Tuning a nanobody against a bacterial toxin

Target toxin: MPEILIRPRAREDLKAIWRYTLRQWGERQADLYLQQLDHGIRSLADFPELGVPCDQIRAGYRKLHVNRHLIFYRRDDSRVEIVRVLHQAMDIESHL

Starting nanobody: QVQLQESGGGLVEAGGSLRLSCLGSGLISNFGALGWFRQAPGKEREFVASILSIGDTTNYADSVKGRFTISRDNAKNTVYLQMSSLKPEDTAVYYCAGPRQGRPTVWGQGTQVTVSS

Backbone model:
């Protein structure tokens, strides 16, 4: 089973998403939203090919759409590295 | 031992439509995600579409976005790929696949789609 590595910046992205969701919809909804993101990340560990290749943005990168966010990641022989978790409405080039 | 079996391929004229089915021998709800992939002669297998079990979130390759729709019917234990506005470039063997926790990804045998000009 490939190992998952979450970059520090992606970890901060997840924290920010949790805080925003908590403020808007409360703790239950924030936890459920983060569970969906976690499910997506864990699915990549089992099947890294689930995401859409986005080499035109960054060579070797892939993205997985979960709810309203995009999980940007790359893979190598033994691990999946989560690079960023960005809202789907963001200008990806300026934030990646 | 779970198996996936594709069906619905065939010969179709450009601009036409086909619906592919992926039937599981075990419950497809046990997969965290399922995807469609395709391989044309002499080319590497490429991602087409995927659907996650939670939230019904779908992902599409840019080349098929707006033309193909992936969906899941748990009652029929089937994942579908609805293909419309087909082009000769869509000609390929189409595979469905799903991950298994701690086990190799399950791949179907494939179904041929041929789009004539």
């Amino acid at each position: 089973m490939p190992e998952i590595l979450i970059r520090p910046r992606a970890r901060e992205d997840l924290k920010a998403i949790w805080r925003y969701t908590l403020r808007q919809w409360g703790e239950r909804q924030a936890d459920l939203y983060l569970q969906q993101l976690d499910h997506g990340i864990r699915s990549l560990a089992d099947f890294p090919e689930l995401g859409v290749p986005c080499d035109q943005i960054r060579a070797g990168y892939r993205k997985l759409h979960v709810n309203r966010h995009l999980i940007f990641y790359r893979r190598d022989d033994s691990r999946v590295e989560i690079v960023r978790v960005l809202h789907q409405a963001m200008d990806i080039e300026s934030h990646l | 031992q779970v198996q996936l079996q594709e069906s619905g391929g065939g010969l179709v004229e450009a601009g036409g439509s086909l619906r592919l089915s992926c039937l599981g021998s075990g419950l497809i709800s046990n997969f965290g995600a399922l995807g469609w992939f395709r391989q044309a002669p002499g080319k590497e297998r490429e991602f087409v579409a995927s659907i996650l079990s939670i939230g019904d979130t779908t992902n599409y390759a840019d080349s098929v976005k707006g033309r193909f729709t992936i969906s899941r019917d748990n009652a029929k234990n089937t994942v579908y790929l609805q293909m419309s506005s087909l082009k000769p470039e869509d000609t390929a063997v189409y595979y469905c696949a799903g991950p298994r926790q701690g086990r190799p990804t399950v791949w179907g045998q494939g179904t041929q789609v041929t789009v004539s000009s």

The site combines a helical stretch of the toxin (Q35 to L50), the loop after it, and a strand running from R62 to V66. The nanobody's CDR1 and CDR2 meet toxin H39, CDR2 also reaches the strand, and CDR3 and framework residues surround toxin F47. Numbering is sequential along each chain, not an antibody scheme. All structures and binding changes here are computed predictions, not measurements.

Every replacement is in the nanobody and is compared with the parent sequence, meaning the best design so far.

1. A to V at position 97 is predicted to leave binding about the same. This CDR3 residue rests against toxin F47 either way, while nanobody T105 loses its contact with that ring. Alanine stays.

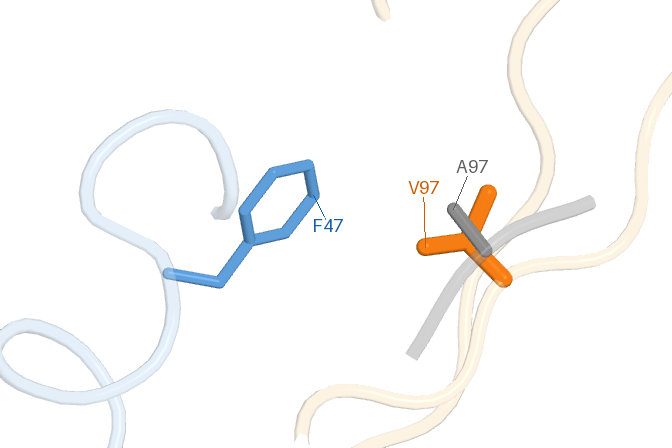
A to V at position 97 beside toxin F47, with the old side chain gray, the new one orange and target residues blue. The close-ups each come from a single predicted structure, whose polar contacts are dashed; the description keeps to bonds found in a majority of the models.

2. With G to K at position 32 and P to V at position 99, predicted affinity is higher. In CDR1, lysine keeps glycine's backbone hydrogen bond to toxin H39. It adds packing against toxin H39 and S43, a hydrogen bond to the R42 backbone and a salt bridge to D46. In CDR3, valine touches toxin D46 and F47, as proline does. The charge pairing is a plausible cause, but neither replacement is tested alone. Both enter the parent sequence.

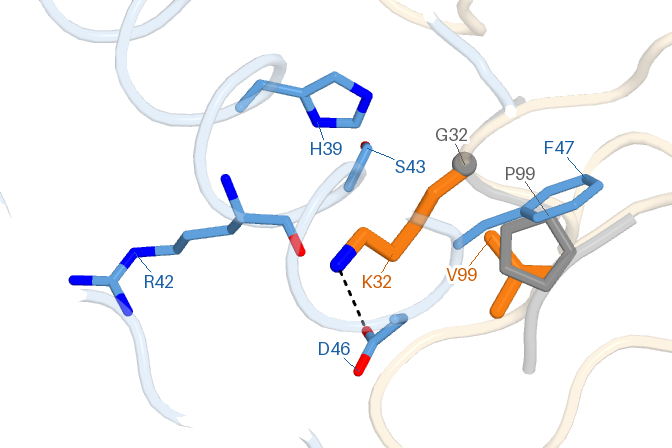
G to K at position 32 and P to V at position 99, with toxin H39, R42, S43, D46 and F47.

3. For K to I at position 32 with S to R at position 53, the prediction is a large loss of affinity. Of lysine's contacts, isoleucine retains only packing on toxin S43. In CDR2, arginine merely grazes toxin H39, where serine makes a hydrogen bond. New packing by nanobody S50 and L52 apparently cannot offset these polar losses, and the pair is dropped.

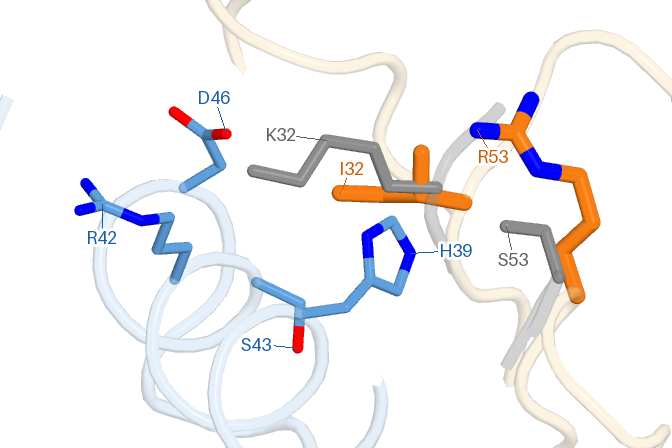
K to I at position 32 and S to R at position 53, with toxin H39, R42, S43 and D46.

4. S to Y at position 50 is modelled as strongly unfavorable. The CDR2 serine hydrogen-bonds to the backbone of toxin L50, whereas the tyrosine variant cannot be placed reliably on the toxin. The ring may be too large for this spot. Serine stays.

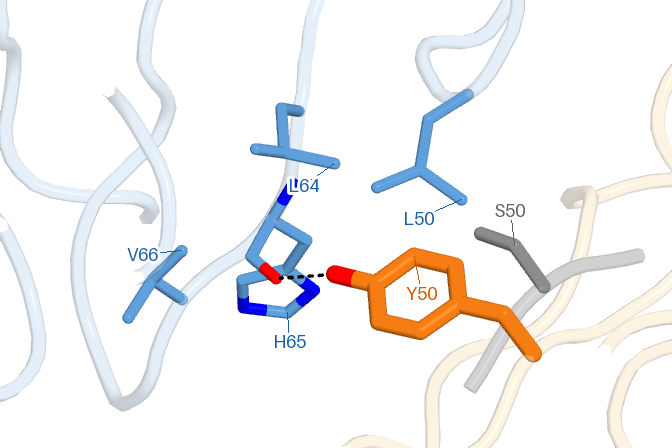
S to Y at position 50, with toxin L50, L64, H65 and V66.

5. I to G at position 54 is expected to disfavor complex formation. The CDR2 isoleucine lies against toxin Q36 and H39, while glycine only brushes Q36. Losing that nonpolar cover over the helix probably explains the drop, and isoleucine is retained.

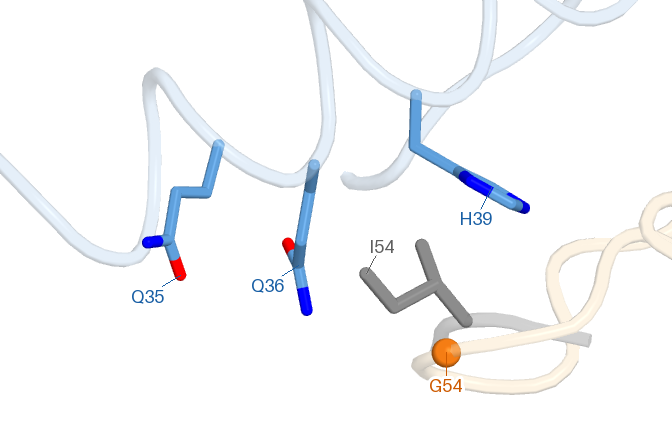
I to G at position 54, with toxin Q35, Q36 and H39.

6. Carrying K to L at position 32, the nanobody is predicted to be a weaker binder. Leucine touches toxin H39, R42 and S43 but loses the hydrogen bonds and the D46 salt bridge. Nanobody F47 also leaves toxin P53. This single replacement suggests that lysine's polar contacts matter beyond its bulk, and lysine stays.

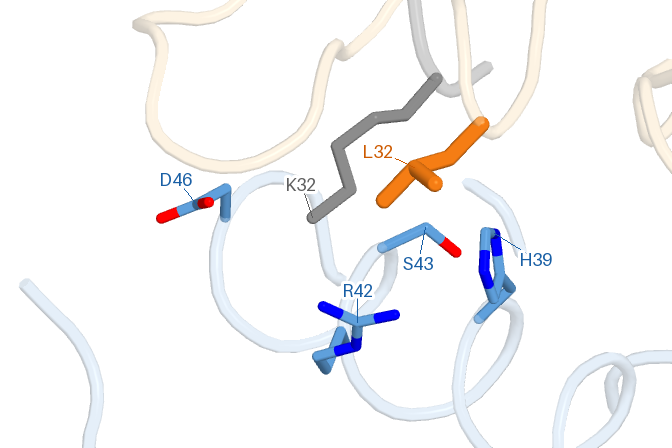
K to L at position 32, with toxin H39, R42, S43 and D46.

7. S to D at position 50 with S to L at position 53 confers greatly diminished predicted binding. Both serines' hydrogen bonds, to toxin L50 and H39, are at stake, and no dependable binding pose emerges. A buried charge or a missing hydroxyl could be responsible. Neither replacement is kept.

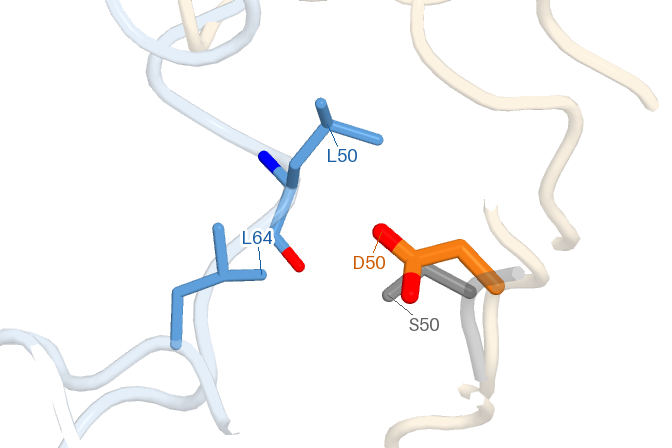
S to D at position 50, overlaid on the parent's pose, with toxin L50 and L64.

8. With K to L at position 32 and T to R at position 57, predicted affinity is much lower. Leucine again lacks the salt bridge to toxin D46. In CDR2, arginine trades threonine's contact with toxin V66 for packing on H65 and a hydrogen bond to the N67 backbone. The pair fares worse than leucine alone, suggesting that arginine adds a cost despite those contacts. Both are discarded.

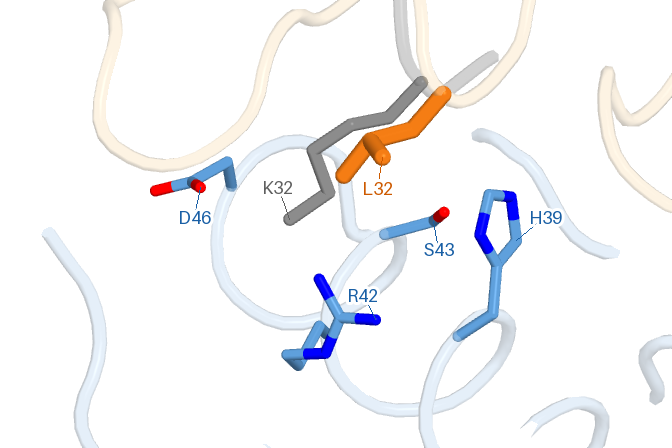
K to L at position 32, with toxin H39, R42, S43 and D46.

9. For K to I at position 32 with S to E at position 53, the computed outcome is a steep loss of affinity. The pair removes the amine that meets toxin D46 and the hydroxyl that meets H39. The resulting pose is too uncertain to read contacts from, and the parent sequence stands.

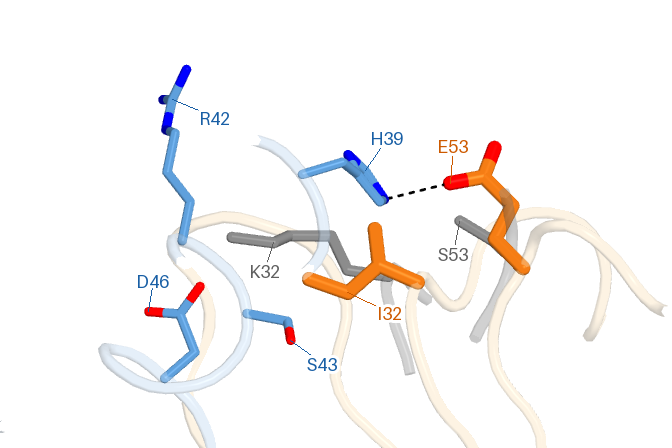
K to I at position 32 and S to E at position 53, with toxin H39, R42, S43 and D46.

10. I to H at position 54 is predicted to be unfavorable. Histidine still touches toxin Q36 and H39, but nanobody K32 loses its backbone hydrogen bond to H39. A flat, polar ring may fit here less well than branched isoleucine, which stays.

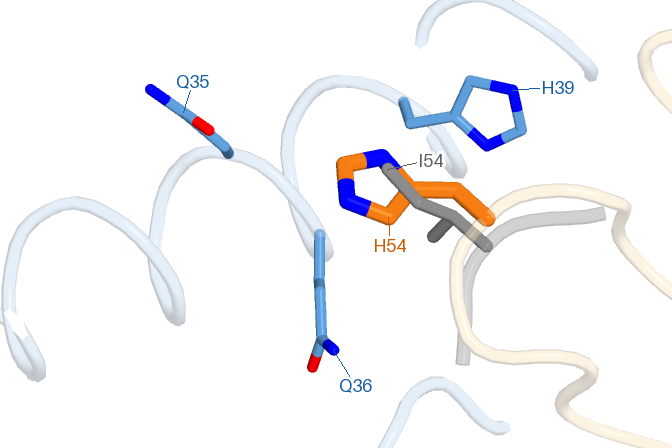
I to H at position 54, with toxin Q35, Q36 and H39.

11. S to T at position 53 is expected to leave complex formation essentially unaffected. Threonine makes only glancing contact with toxin H39, so serine's hydrogen bond seems dispensable when the substitute is small and similar. Serine remains.

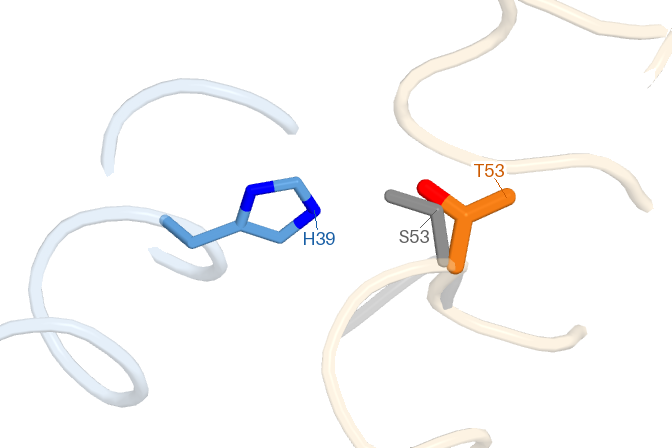
S to T at position 53, with toxin H39.

12. Carrying T to I at position 105, the nanobody is predicted to be a stronger binder. This CDR3 residue gives up a hydrogen bond to the toxin D46 backbone and continues to pack against toxin F47. A fully nonpolar side chain probably suits that aromatic ring better. Isoleucine joins the parent sequence.

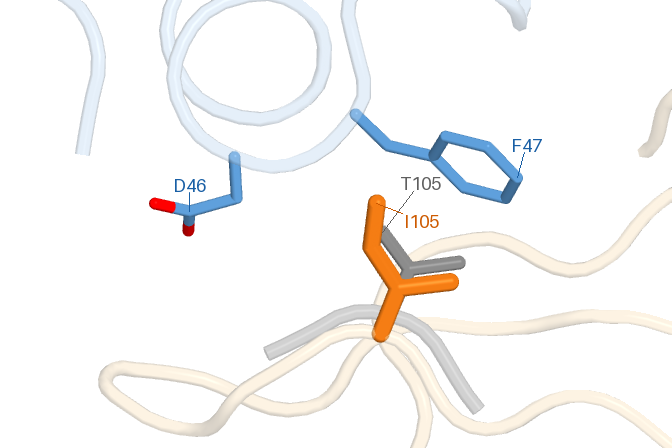
T to I at position 105, with toxin D46 and F47.

13. R to S at position 103 confers no real change in modelled binding. Neither side chain at this CDR3 position makes lasting contact with the toxin, which probably explains the indifference. Arginine stays.

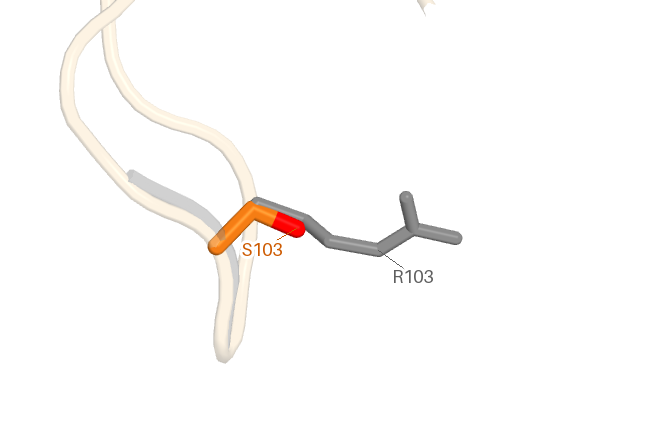
R to S at position 103, with no toxin residue near enough to draw.

14. With L to R at position 52, predicted affinity is far lower. The CDR2 leucine sits against toxin H39, whereas arginine forms a salt bridge with toxin D46 and the nanobody adopts a different pose. That bridge seems to come at the expense of the original fit, and leucine is kept.

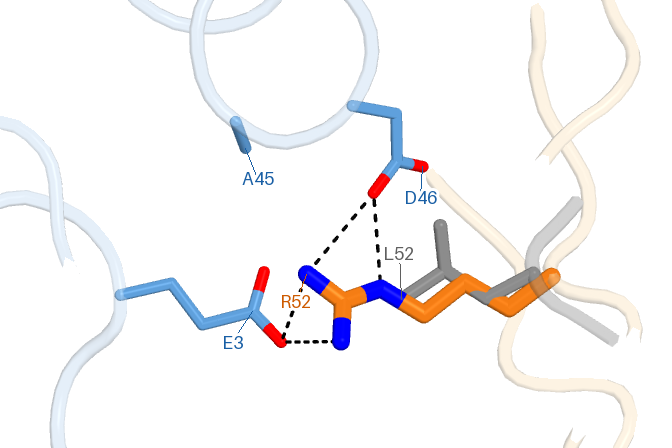
L to R at position 52, with the parent overlaid on the new pose beside toxin E3, A45 and D46.

15. For V to M at position 99, the prediction is a large loss of affinity. Valine nestles against toxin D46 and F47, but methionine yields no trustworthy pose. Since proline also fits here, the space may demand a compact residue. Valine stays.

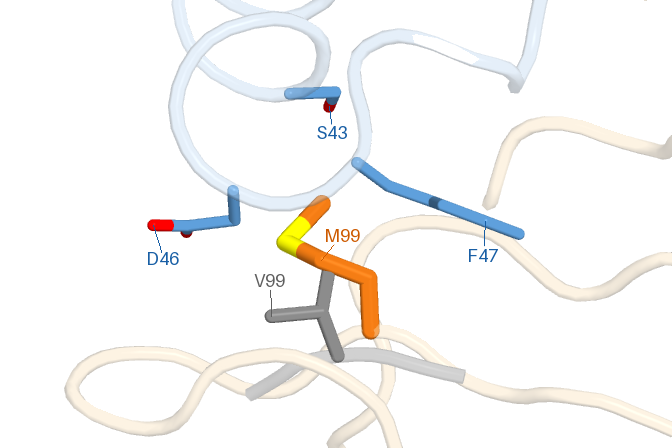
V to M at position 99, with toxin S43, D46 and F47.

16. G to R at position 98 is computed to be unfavorable. The CDR3 glycine just skims toxin F47, and arginine finds no stable partner. Nanobody T58 and D62 gain hydrogen bonds to toxin H65 and Q56, but nanobody K32 stops packing on toxin D46. The loop may need glycine's flexibility, though the contacts do not settle this. Glycine remains.

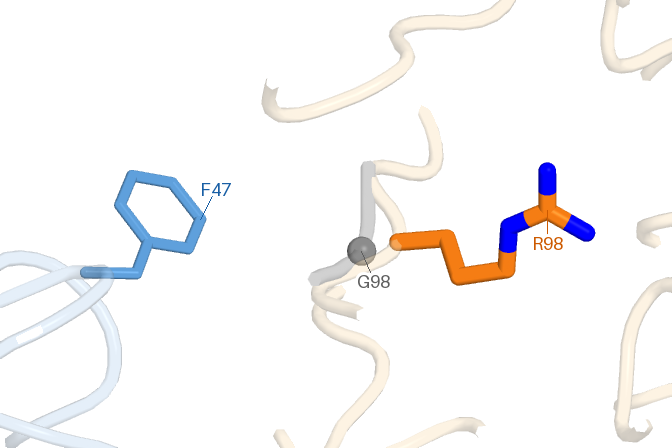
G to R at position 98, with toxin F47.

17. T to S at position 57 is predicted to favor complex formation. Serine keeps the contact with toxin V66 and adds a hydrogen bond to the H65 backbone, while the backbone of nanobody D56 gains one to toxin N67. Shedding a methyl group may let CDR2 settle against the strand. Serine is carried forward.

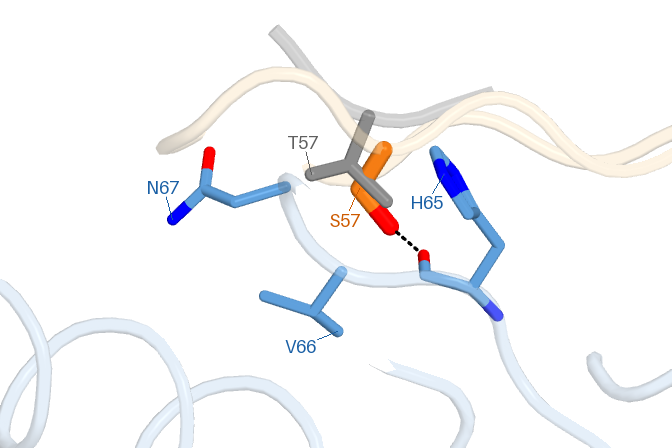
T to S at position 57, with toxin H65, V66 and N67.

18. Carrying S to W at position 50 and A to G at position 97, the nanobody is expected to be a much weaker binder. Tryptophan touches toxin F47 and L50 but loses the hydrogen bond to the L50 backbone, and glycine loses hold of toxin F47. Hydrogen bonds appear elsewhere, yet nanobody K32, F37 and F47 lose packing on toxin D46, E49 and P53, respectively. Crowding at position 50 would fit the tyrosine result, although glycine may contribute. Both are dropped.

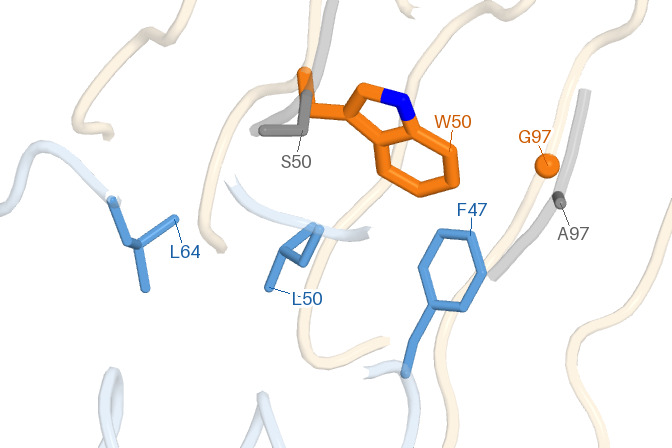
S to W at position 50 and A to G at position 97, with toxin F47, L50 and L64.

19. S to L at position 57 confers diminished predicted binding. Leucine touches toxin Q36 and V66 but cannot hydrogen-bond to the H65 backbone. Nanobody K32 and I54 each gain a contact, while packing on toxin H39, L50 and P53 is reduced. The extra bulk probably shifts the interface, so serine stays.

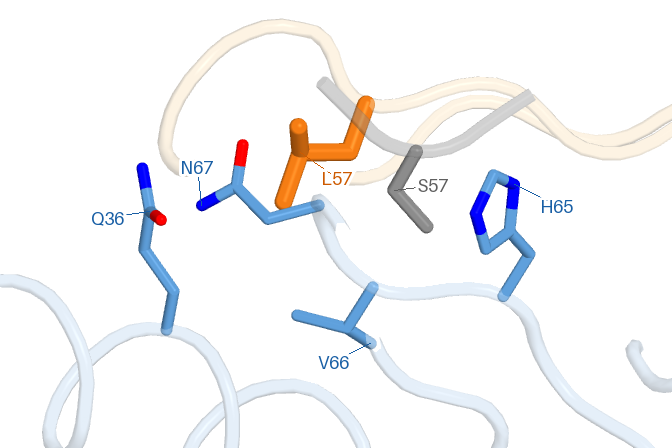
S to L at position 57, with toxin Q36, H65, V66 and N67.

The best design comes from trial 17 and carries K32, S57, V99 and I105. It is predicted to bind far better than the starting nanobody, with a confidently modelled interface.

Final nanobody: QVQLQESGGGLVEAGGSLRLSCLGSGLISNFKALGWFRQAPGKEREFVASILSIGDSTNYADSVKGRFTISRDNAKNTVYLQMSSLKPEDTAVYYCAGVRQGRPIVWGQGTQVTVSS

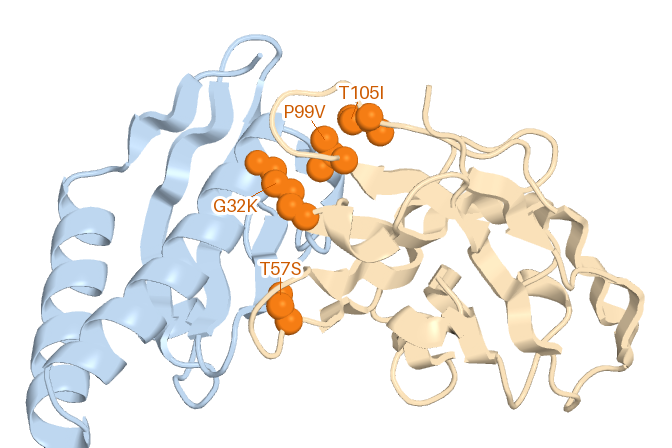
The final complex, with the toxin pale blue, the nanobody pale orange and the replaced side chains as orange spheres.

For this toxin, the predictions favor nonpolar cover around its F47, supplied by nanobody A97, a compact V99, I105 and the framework's F37 and W107. Along the helix, they favor lysine at nanobody position 32 to pair with toxin D46, aliphatic residues at 52 and 54 against toxin H39, and serine or threonine at 53. Serines at nanobody positions 50 and 57 suit the backbone of toxin L50 and H65, with nanobody N59 also bonding to the strand.

The predictions argue against replacing nanobody K32 with a nonpolar residue, adding bulk at 50, 57 or 99, putting arginine at 52 or 98, and using glycine or histidine at 54. A new salt bridge or hydrogen bond is not enough if the surrounding fit suffers.